# Nanobody mutations against a Nitrososphaerota peptidase

Target, a Nitrososphaerota peptidase (possibly a single domain of it): MIRRLILSSKHIDELKRFTIDSLPQESCALLLGDINGDDIVVSRIISTKNADKSKTTFSIEPNELFEVYKDAENSGLDIVGIFHSHPAPAKPSTIDIKYMKINPIPWLILSTTNNELIVFLYDNIIRQLELVIN

Starting nanobody, numbered sequentially rather than by an antibody scheme: EVQLVESGGGTVQPGGSLRLSCEVSGTDIFEHVYGWDRQAPGKQRELVATISILGAIKYADSVKGRFAISRDKDKNTVYLEMNNLKPEDTAVYYCDVKQPDDDDDDFKRSWGQGTQVTVSS

Co-folded model of the target and the binder:
Amino acid sequence: MIRRLILSSKHIDELKRFTIDSLPQESCALLLGDINGDDIVVSRIISTKNADKSKTTFSIEPNELFEVYKDAENSGLDIVGIFHSHPAPAKPSTIDIKYMKINPIPWLILSTTNNELIVFLYDNIIRQLELVIN
Amino acid sequence: EVQLVESGGGTVQPGGSLRLSCEVSGTDIFEHVYGWDRQAPGKQRELVATISILGAIKYADSVKGRFAISRDKDKNTVYLEMNNLKPEDTAVYYCDVKQPDDDDDDFKRSWGQGTQVTVSS
């Protein structure tokens, strides 16, 4: 049972900078790393260009996703999570929940209004994971 | 319309290996969730493996460590590598796809016609 998502402070700074640079649009990135027991350990972050210009809809072009997948393979890593920002409290939207159900990996959400950073996982219910910043 | 065509089945001895292929048309394989199910004679269909859009993989306990699911973008094909096969793996294997259902929160499942795998001494 996955319990923790582990990132470095450098990763967090990278995500926050990307989010600021993307405003007023929501930012999106893929988290690359490994699963180690109950922990998911992030090694790299790949920012993505949102193919759907919607502020609330997760959408990645299939060809862009493939390139990330290929890059992960070449690096010996997996896509182990997704990051995106909300101009609202750090909770999954209705649309996020739909996609979390079919992508059962951690969803790291940053609120741009109150700076909360919370990670969720769908495992029959939506659970909050422990976020560990090293 | 999404179409799935399975191939690669056959007869092998216990301990042998096979690779099943599922050629997908009508969609890009990086847009949907794919999986493999199997059905042995007289038994209910059971889930074998799934791979999510973002690459998360789940296996049935009975096949963990022996089977591997993967995707090939260039051939628009989903694979199931089956190693260390056992007589209890004998079944018709079906590729399936889960697509968003516009009318509710569930997903629509479709599957192909299946490919036979027989493990016999």

All structures and binding outcomes here are computational predictions, and none comes from an experiment.

## 1. Phe107Tyr

The binder's Phe107, in CDR3, packs against Lys98 and Ile102 on a target helix. Replacing it with tyrosine is predicted to destabilize the complex, so the starting design remains the parent sequence. The candidate has no reliable binding pose. The added hydroxyl may be hard to accommodate in this version of CDR3.

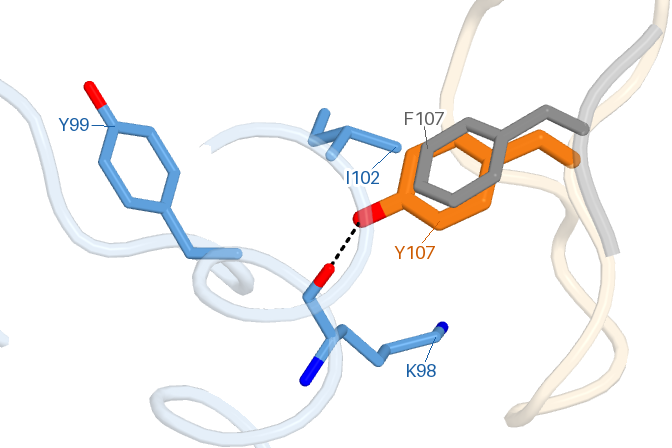
Phe107Tyr beside target Lys98, Tyr99 and Ile102, with the old side chain gray, the new one orange and target residues blue. In every panel, a dashed line is a polar contact in that particular model; only those that persist from model to model count as bonds in the text.

## 2. Phe107Ser

Serine now replaces the same ring that rests on target Lys98 and Ile102. This candidate is expected to be a weaker binder and is dropped. Its placement is uncertain, but a small polar side chain probably cannot cover the nonpolar surface that phenylalanine does.

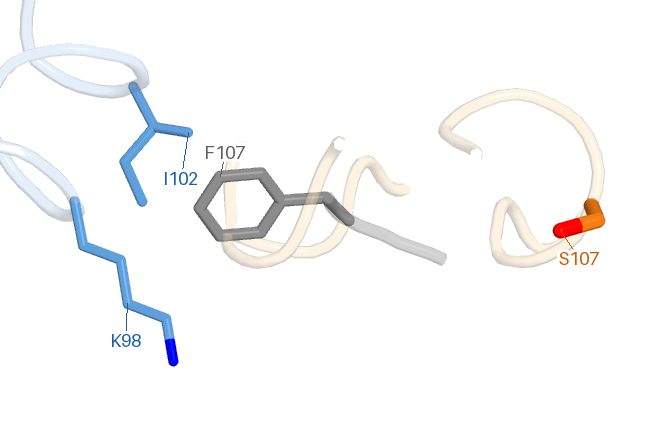
Phe107Ser, overlaid on the earlier design's pose, with target Lys98 and Ile102.

## 3. Asp28Val and Ile53Leu

In CDR1, Asp28 lies against target Pro62, while the backbone of Ile53 in CDR2 hydrogen-bonds to target Asn103. Together the mutations are predicted to destabilize the complex severely, and neither is kept. No dependable pose emerges. Losing a charge or moving a side-chain branch could disturb either loop, but the effects cannot be separated.

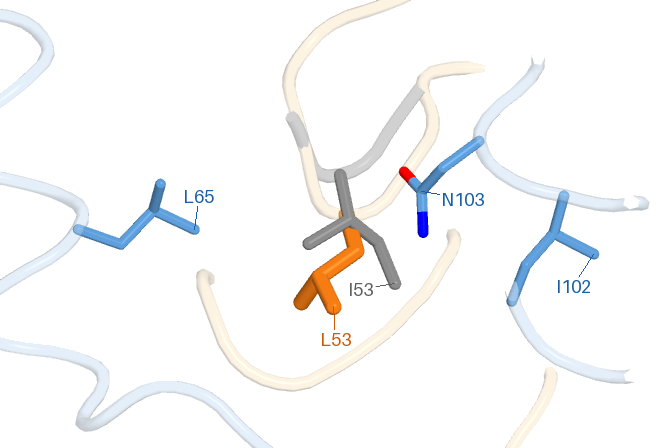
Ile53Leu near target Leu65, Ile102 and Asn103.

## 4. Val33Ile

This mutation adds a carbon to CDR1's Val33, which touches target Ile102. A weaker binder is expected, and the parent sequence stands. The new contacts cannot be established, though a penalty for so small an addition suggests little spare room.

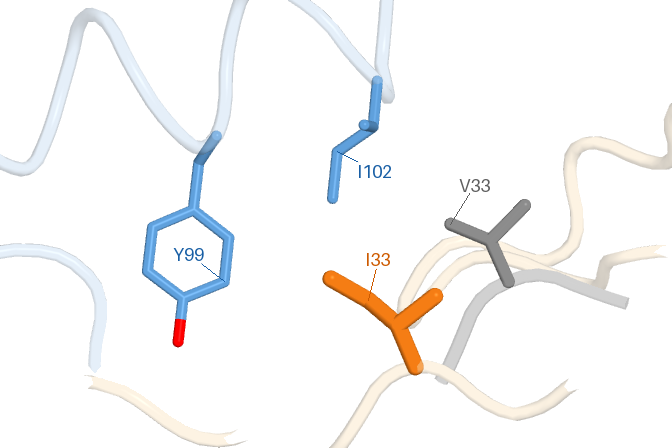
Val33Ile with target Tyr99 and Ile102.

## 5. Ile53Val, Asp104Ser, Asp106Gly and Phe107Tyr

The binder's Ile53 makes the backbone bond to target Asn103, and Phe107 meets target Lys98 and Ile102. Its CDR3 aspartates, Asp104 and Asp106, have no consistent partner. The combination is predicted to destabilize the complex and is set aside. With the pose unresolved, no cause is clear, although Phe107Tyr is already unfavorable alone on this parent sequence.

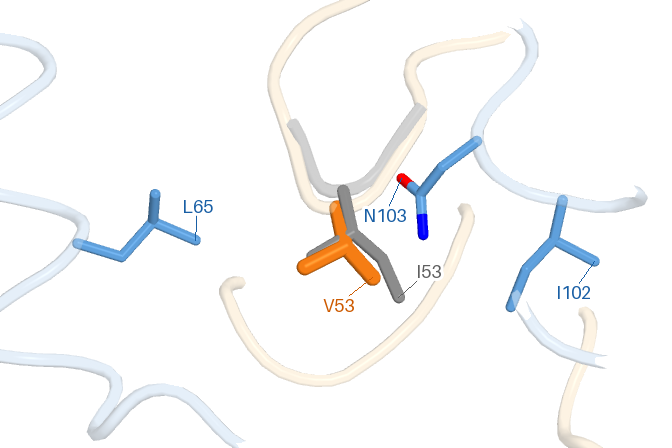
Ile53Val alongside target Leu65, Ile102 and Asn103.

## 6. Phe30Leu and Phe107Leu

Both binder rings become leucine: CDR1's Phe30, which spans Pro62, Leu65, Phe66 and Tyr69 on one target helix, and Phe107, which covers Lys98 and Ile102 on another. The candidate is expected to be a weaker binder and goes no further. It settles into no clear orientation. Leucine stays hydrophobic but lacks the broad, flat face that one or both sites may need.

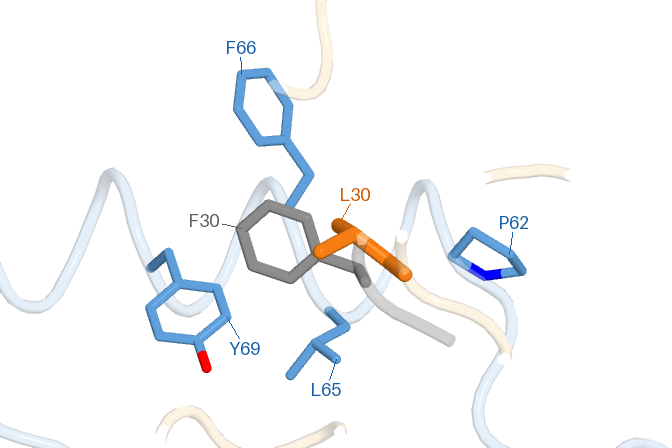
Phe30Leu against target Pro62, Leu65, Phe66 and Tyr69.

## 7. Val33Ile, Ser52Arg, Leu54Asp and Phe107Val

In CDR2, Ser52 and the backbone of Leu54 hydrogen-bond to target Asn103, and Leu54 also packs among target Phe58, Leu65, Asn103 and Ile105. The binder's Val33 and Phe107 both touch target Ile102. These mutations are predicted to destabilize the complex, leaving the parent sequence unchanged. The binding geometry is uncertain. Burying aspartate among hydrophobic residues is one plausible cost, but the other mutations may contribute.

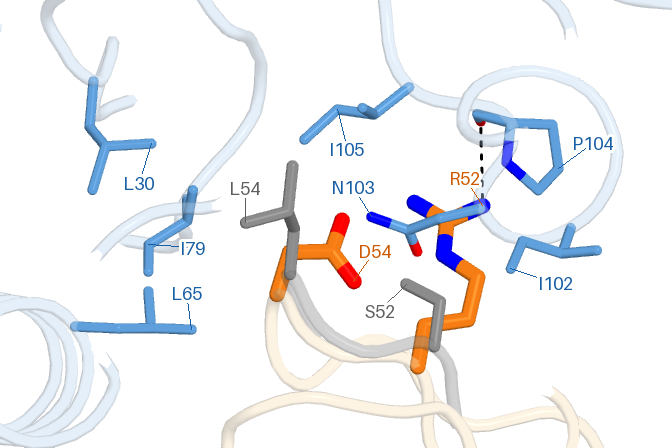
Leu54Asp and Ser52Arg among target Leu30, Leu65, Ile79 and Ile102 to Ile105.

## 8. Phe30Asp, Ser52Asn, Leu54His and Ala56Ile

The binder's Phe30 and Leu54 occupy hydrophobic patches on either side of target Leu65, Ser52 bonds to target Asn103, and CDR2's Ala56 rests on target Pro104. A much weaker binder is expected, and the candidate is discarded. No trustworthy pose is found. Making both large hydrophobic contacts polar probably sacrifices considerable packing, though no mutation is isolated.

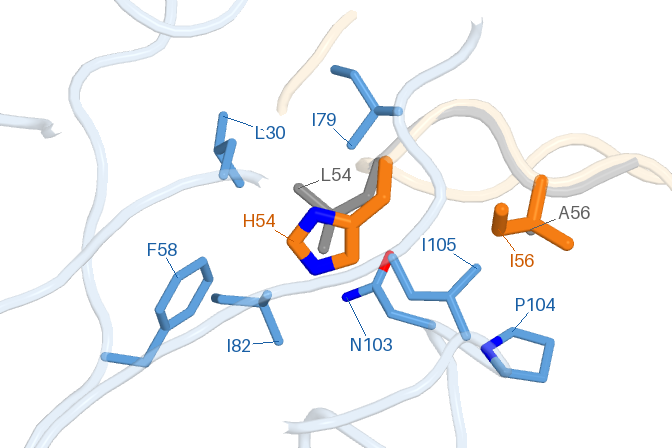
Leu54His and Ala56Ile, overlaid on the earlier design's pose, near target residues including Phe58, Ile79, Pro104 and Ile105.

## 9. Pro100Asp

Pro100 in CDR3 only grazes target Lys98. Aspartate here leaves the predicted stability of the complex essentially unchanged and is not adopted. It forms a salt bridge with target Lys98 and a hydrogen bond to target Tyr99. Those gains may be offset by the cost of stripping water from the charges and by losing proline's rigidity.

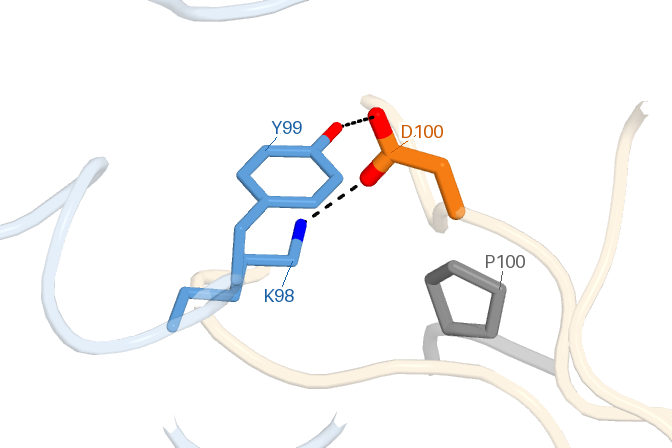
Pro100Asp with target Lys98 and Tyr99.

## 10. Phe30Met, Ser52Gly, Ala56Leu and Phe107Asn

These mutations replace the binder's Phe30 on the target's Pro62–Tyr69 helix, Ser52 at target Asn103, Ala56 at target Pro104, and Phe107 at target Lys98 and Ile102. They are predicted to destabilize the complex greatly, so the parent sequence stays. The candidate cannot be placed reliably. Removing both rings and a hydrogen-bonding hydroxyl could explain the loss, but their shares are unknown.

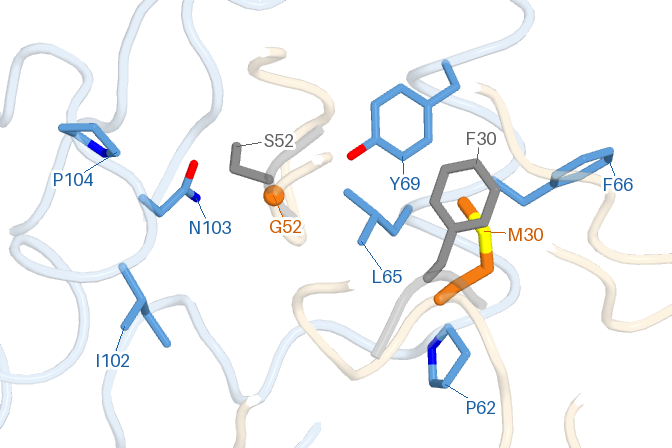
Phe30Met and Ser52Gly with target Pro62, Leu65, Phe66, Tyr69 and Ile102 to Pro104.

## 11. Ala56Thr and Asp104Ser

The binder's Ala56 sits against target Pro104, while its Asp104 has no steady contact. The pair is predicted to stabilize the complex, and this candidate becomes the parent sequence. Binder Thr56 brushes target Ile105, and Ser104 lightly touches target Lys98. Meanwhile, Ser52's packing and Ile53's backbone bond with target Asn103 disappear. These contacts do not explain the gain, and neither mutation can be credited alone.

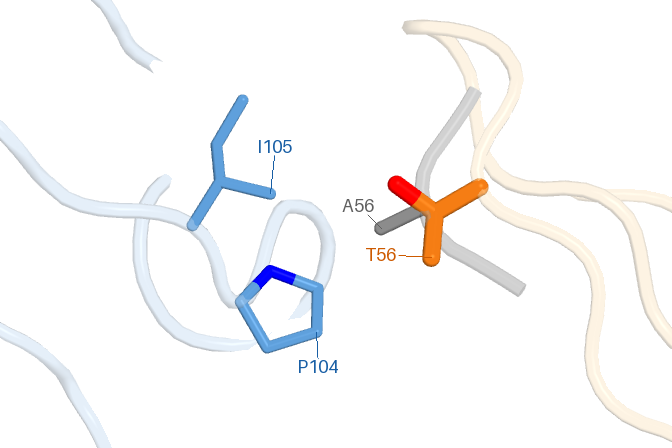
Ala56Thr beside target Pro104 and Ile105.

## 12. Val33Phe and Leu54Ile

The binder's Val33 touches target Ile102, and its Leu54 now packs against target Leu65, Ile82, Asn103 and Ile105. This candidate is expected to be a far weaker binder and is not carried forward. Its pose is poorly defined. A ring at position 33 may crowd the site, consistent with Val33Ile, while isoleucine's branch near the backbone may fit position 54 badly.

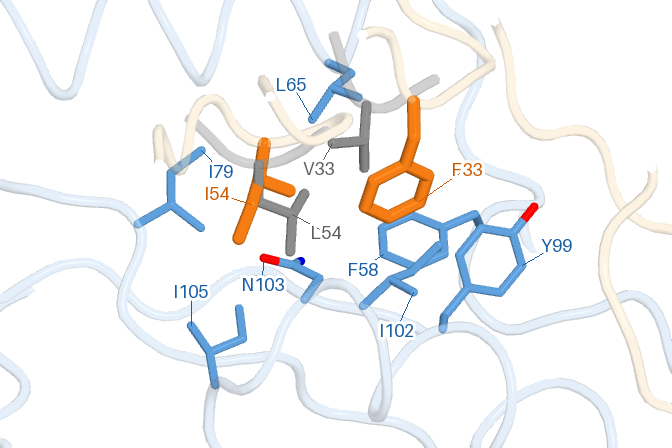
Leu54Ile and Val33Phe among target residues including Phe58, Leu65, Tyr99, Ile102 and Ile105.

## 13. Leu54Phe

Phenylalanine replaces the binder's Leu54 in the pocket lined by target Leu65, Ile82, Asn103 and Ile105. A stronger binder is expected, making this the new parent sequence. The ring keeps those contacts and reaches Leu30 and Ile79 on the target's strands, probably filling the hydrophobic pocket more completely. Neighboring binder Ile53 regains its backbone bond to target Asn103 and packs against Asn103 and Leu65, although binder Phe107 loses touch with target Lys98.

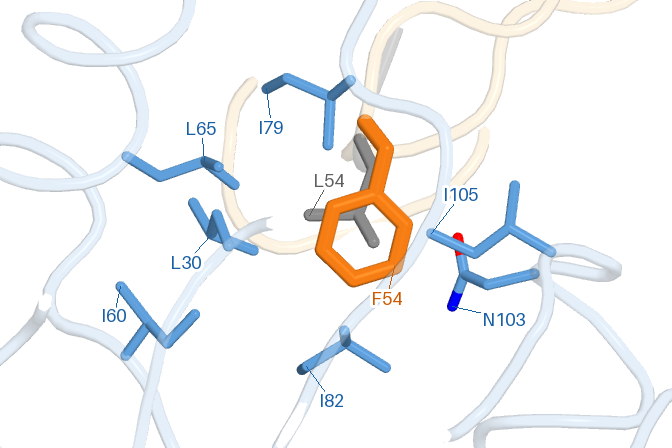
Leu54Phe among target Leu30, Ile60, Leu65, Ile79, Ile82, Asn103 and Ile105.

## 14. Ser52Arg

In the current parent sequence, Ser52 packs against target Asn103. Arginine is predicted to destabilize the complex and is not retained. It hydrogen-bonds to the backbone of target Ile102 and lies on target Pro104, but binder Ile53 loses its contact with target Leu65. The long side chain may shift CDR2 at a cost the new bond cannot repay.

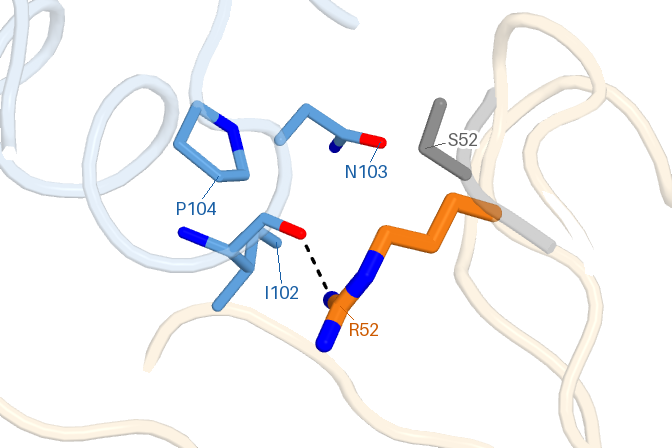
Ser52Arg with target Ile102, Asn103 and Pro104.

## 15. Ile57Lys, Lys98Leu, Pro100Val and Phe107Tyr

Ile57 in CDR2 has no regular partner. In CDR3, the binder's Lys98 skims target Ile102, Pro100 packs on target Tyr99, and Phe107 rests on target Ile102. The set is predicted to stabilize the complex and becomes the parent sequence.

Binder Leu98 now packs against target Ile102, and Val100 covers target Lys98, Tyr99 and Ile102. Tyr107 packs on target Lys98 and Ile102 and hydrogen-bonds to that lysine's backbone. Binder Lys57 just reaches target Tyr69, and Ile53 gains contact with target Tyr99. Broader hydrophobic coverage of the helix is a likely reason, though no mutation is isolated. Since Phe107Tyr alone is unfavorable in the starting design, its value may depend on its neighbors.

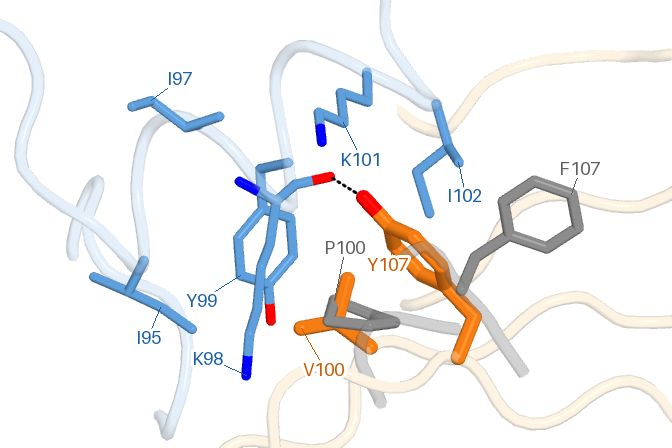
Pro100Val and Phe107Tyr along target Ile95, Ile97, Lys98, Tyr99, Lys101 and Ile102.

## The final design and what the target favors

Candidate 15 is the best overall and is expected to be a much stronger binder than the starting design, with a well-defined modelled interface. It carries Leu54Phe, Ala56Thr, Ile57Lys, Lys98Leu, Pro100Val, Asp104Ser and Phe107Tyr.

Final sequence: EVQLVESGGGTVQPGGSLRLSCEVSGTDIFEHVYGWDRQAPGKQRELVATISIFGTKKYADSVKGRFAISRDKDKNTVYLEMNNLKPEDTAVYYCDVLQVDDDSDDYKRSWGQGTQVTVSS

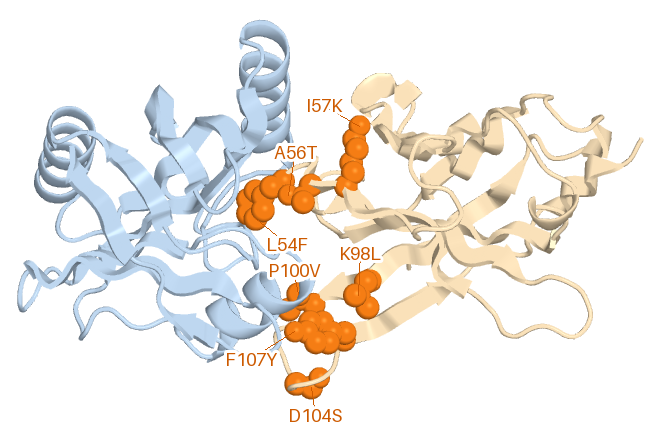
The final complex, with the target pale blue, the binder pale orange and side chains that differ from the start as orange spheres.

The predictions favor hydrophobic coverage of three neighboring target sites. The clearest case is an aromatic ring at binder position 54, in the pocket formed in the final model by target Leu30, Phe58, Leu65, Ile79, Asn103, Ile105 and Trp107. Beside it, a small Ser52 and the backbone bond from Ile53 suit target Asn103.

On the target's Pro62–Tyr69 helix, the predictions favor keeping binder Phe30, although it is only ever replaced alongside other mutations. Binder Asp28 and Glu31 flank target Pro62, and framework Lys73 hydrogen-bonds to target Asn63.

Target Lys98, Tyr99 and Ile102 suit a nonpolar cluster: a compact Val33, aliphatic Leu98 and Val100, and a ring at binder position 107. Tyrosine is favored there only as part of the final combination.

The predictions argue against enlarging binder positions 33 or 52, and against small or polar replacements for the rings at 30, 54 and 107, though much of that evidence comes from combined mutations. An added salt bridge or hydrogen bond does not by itself ensure stronger predicted binding.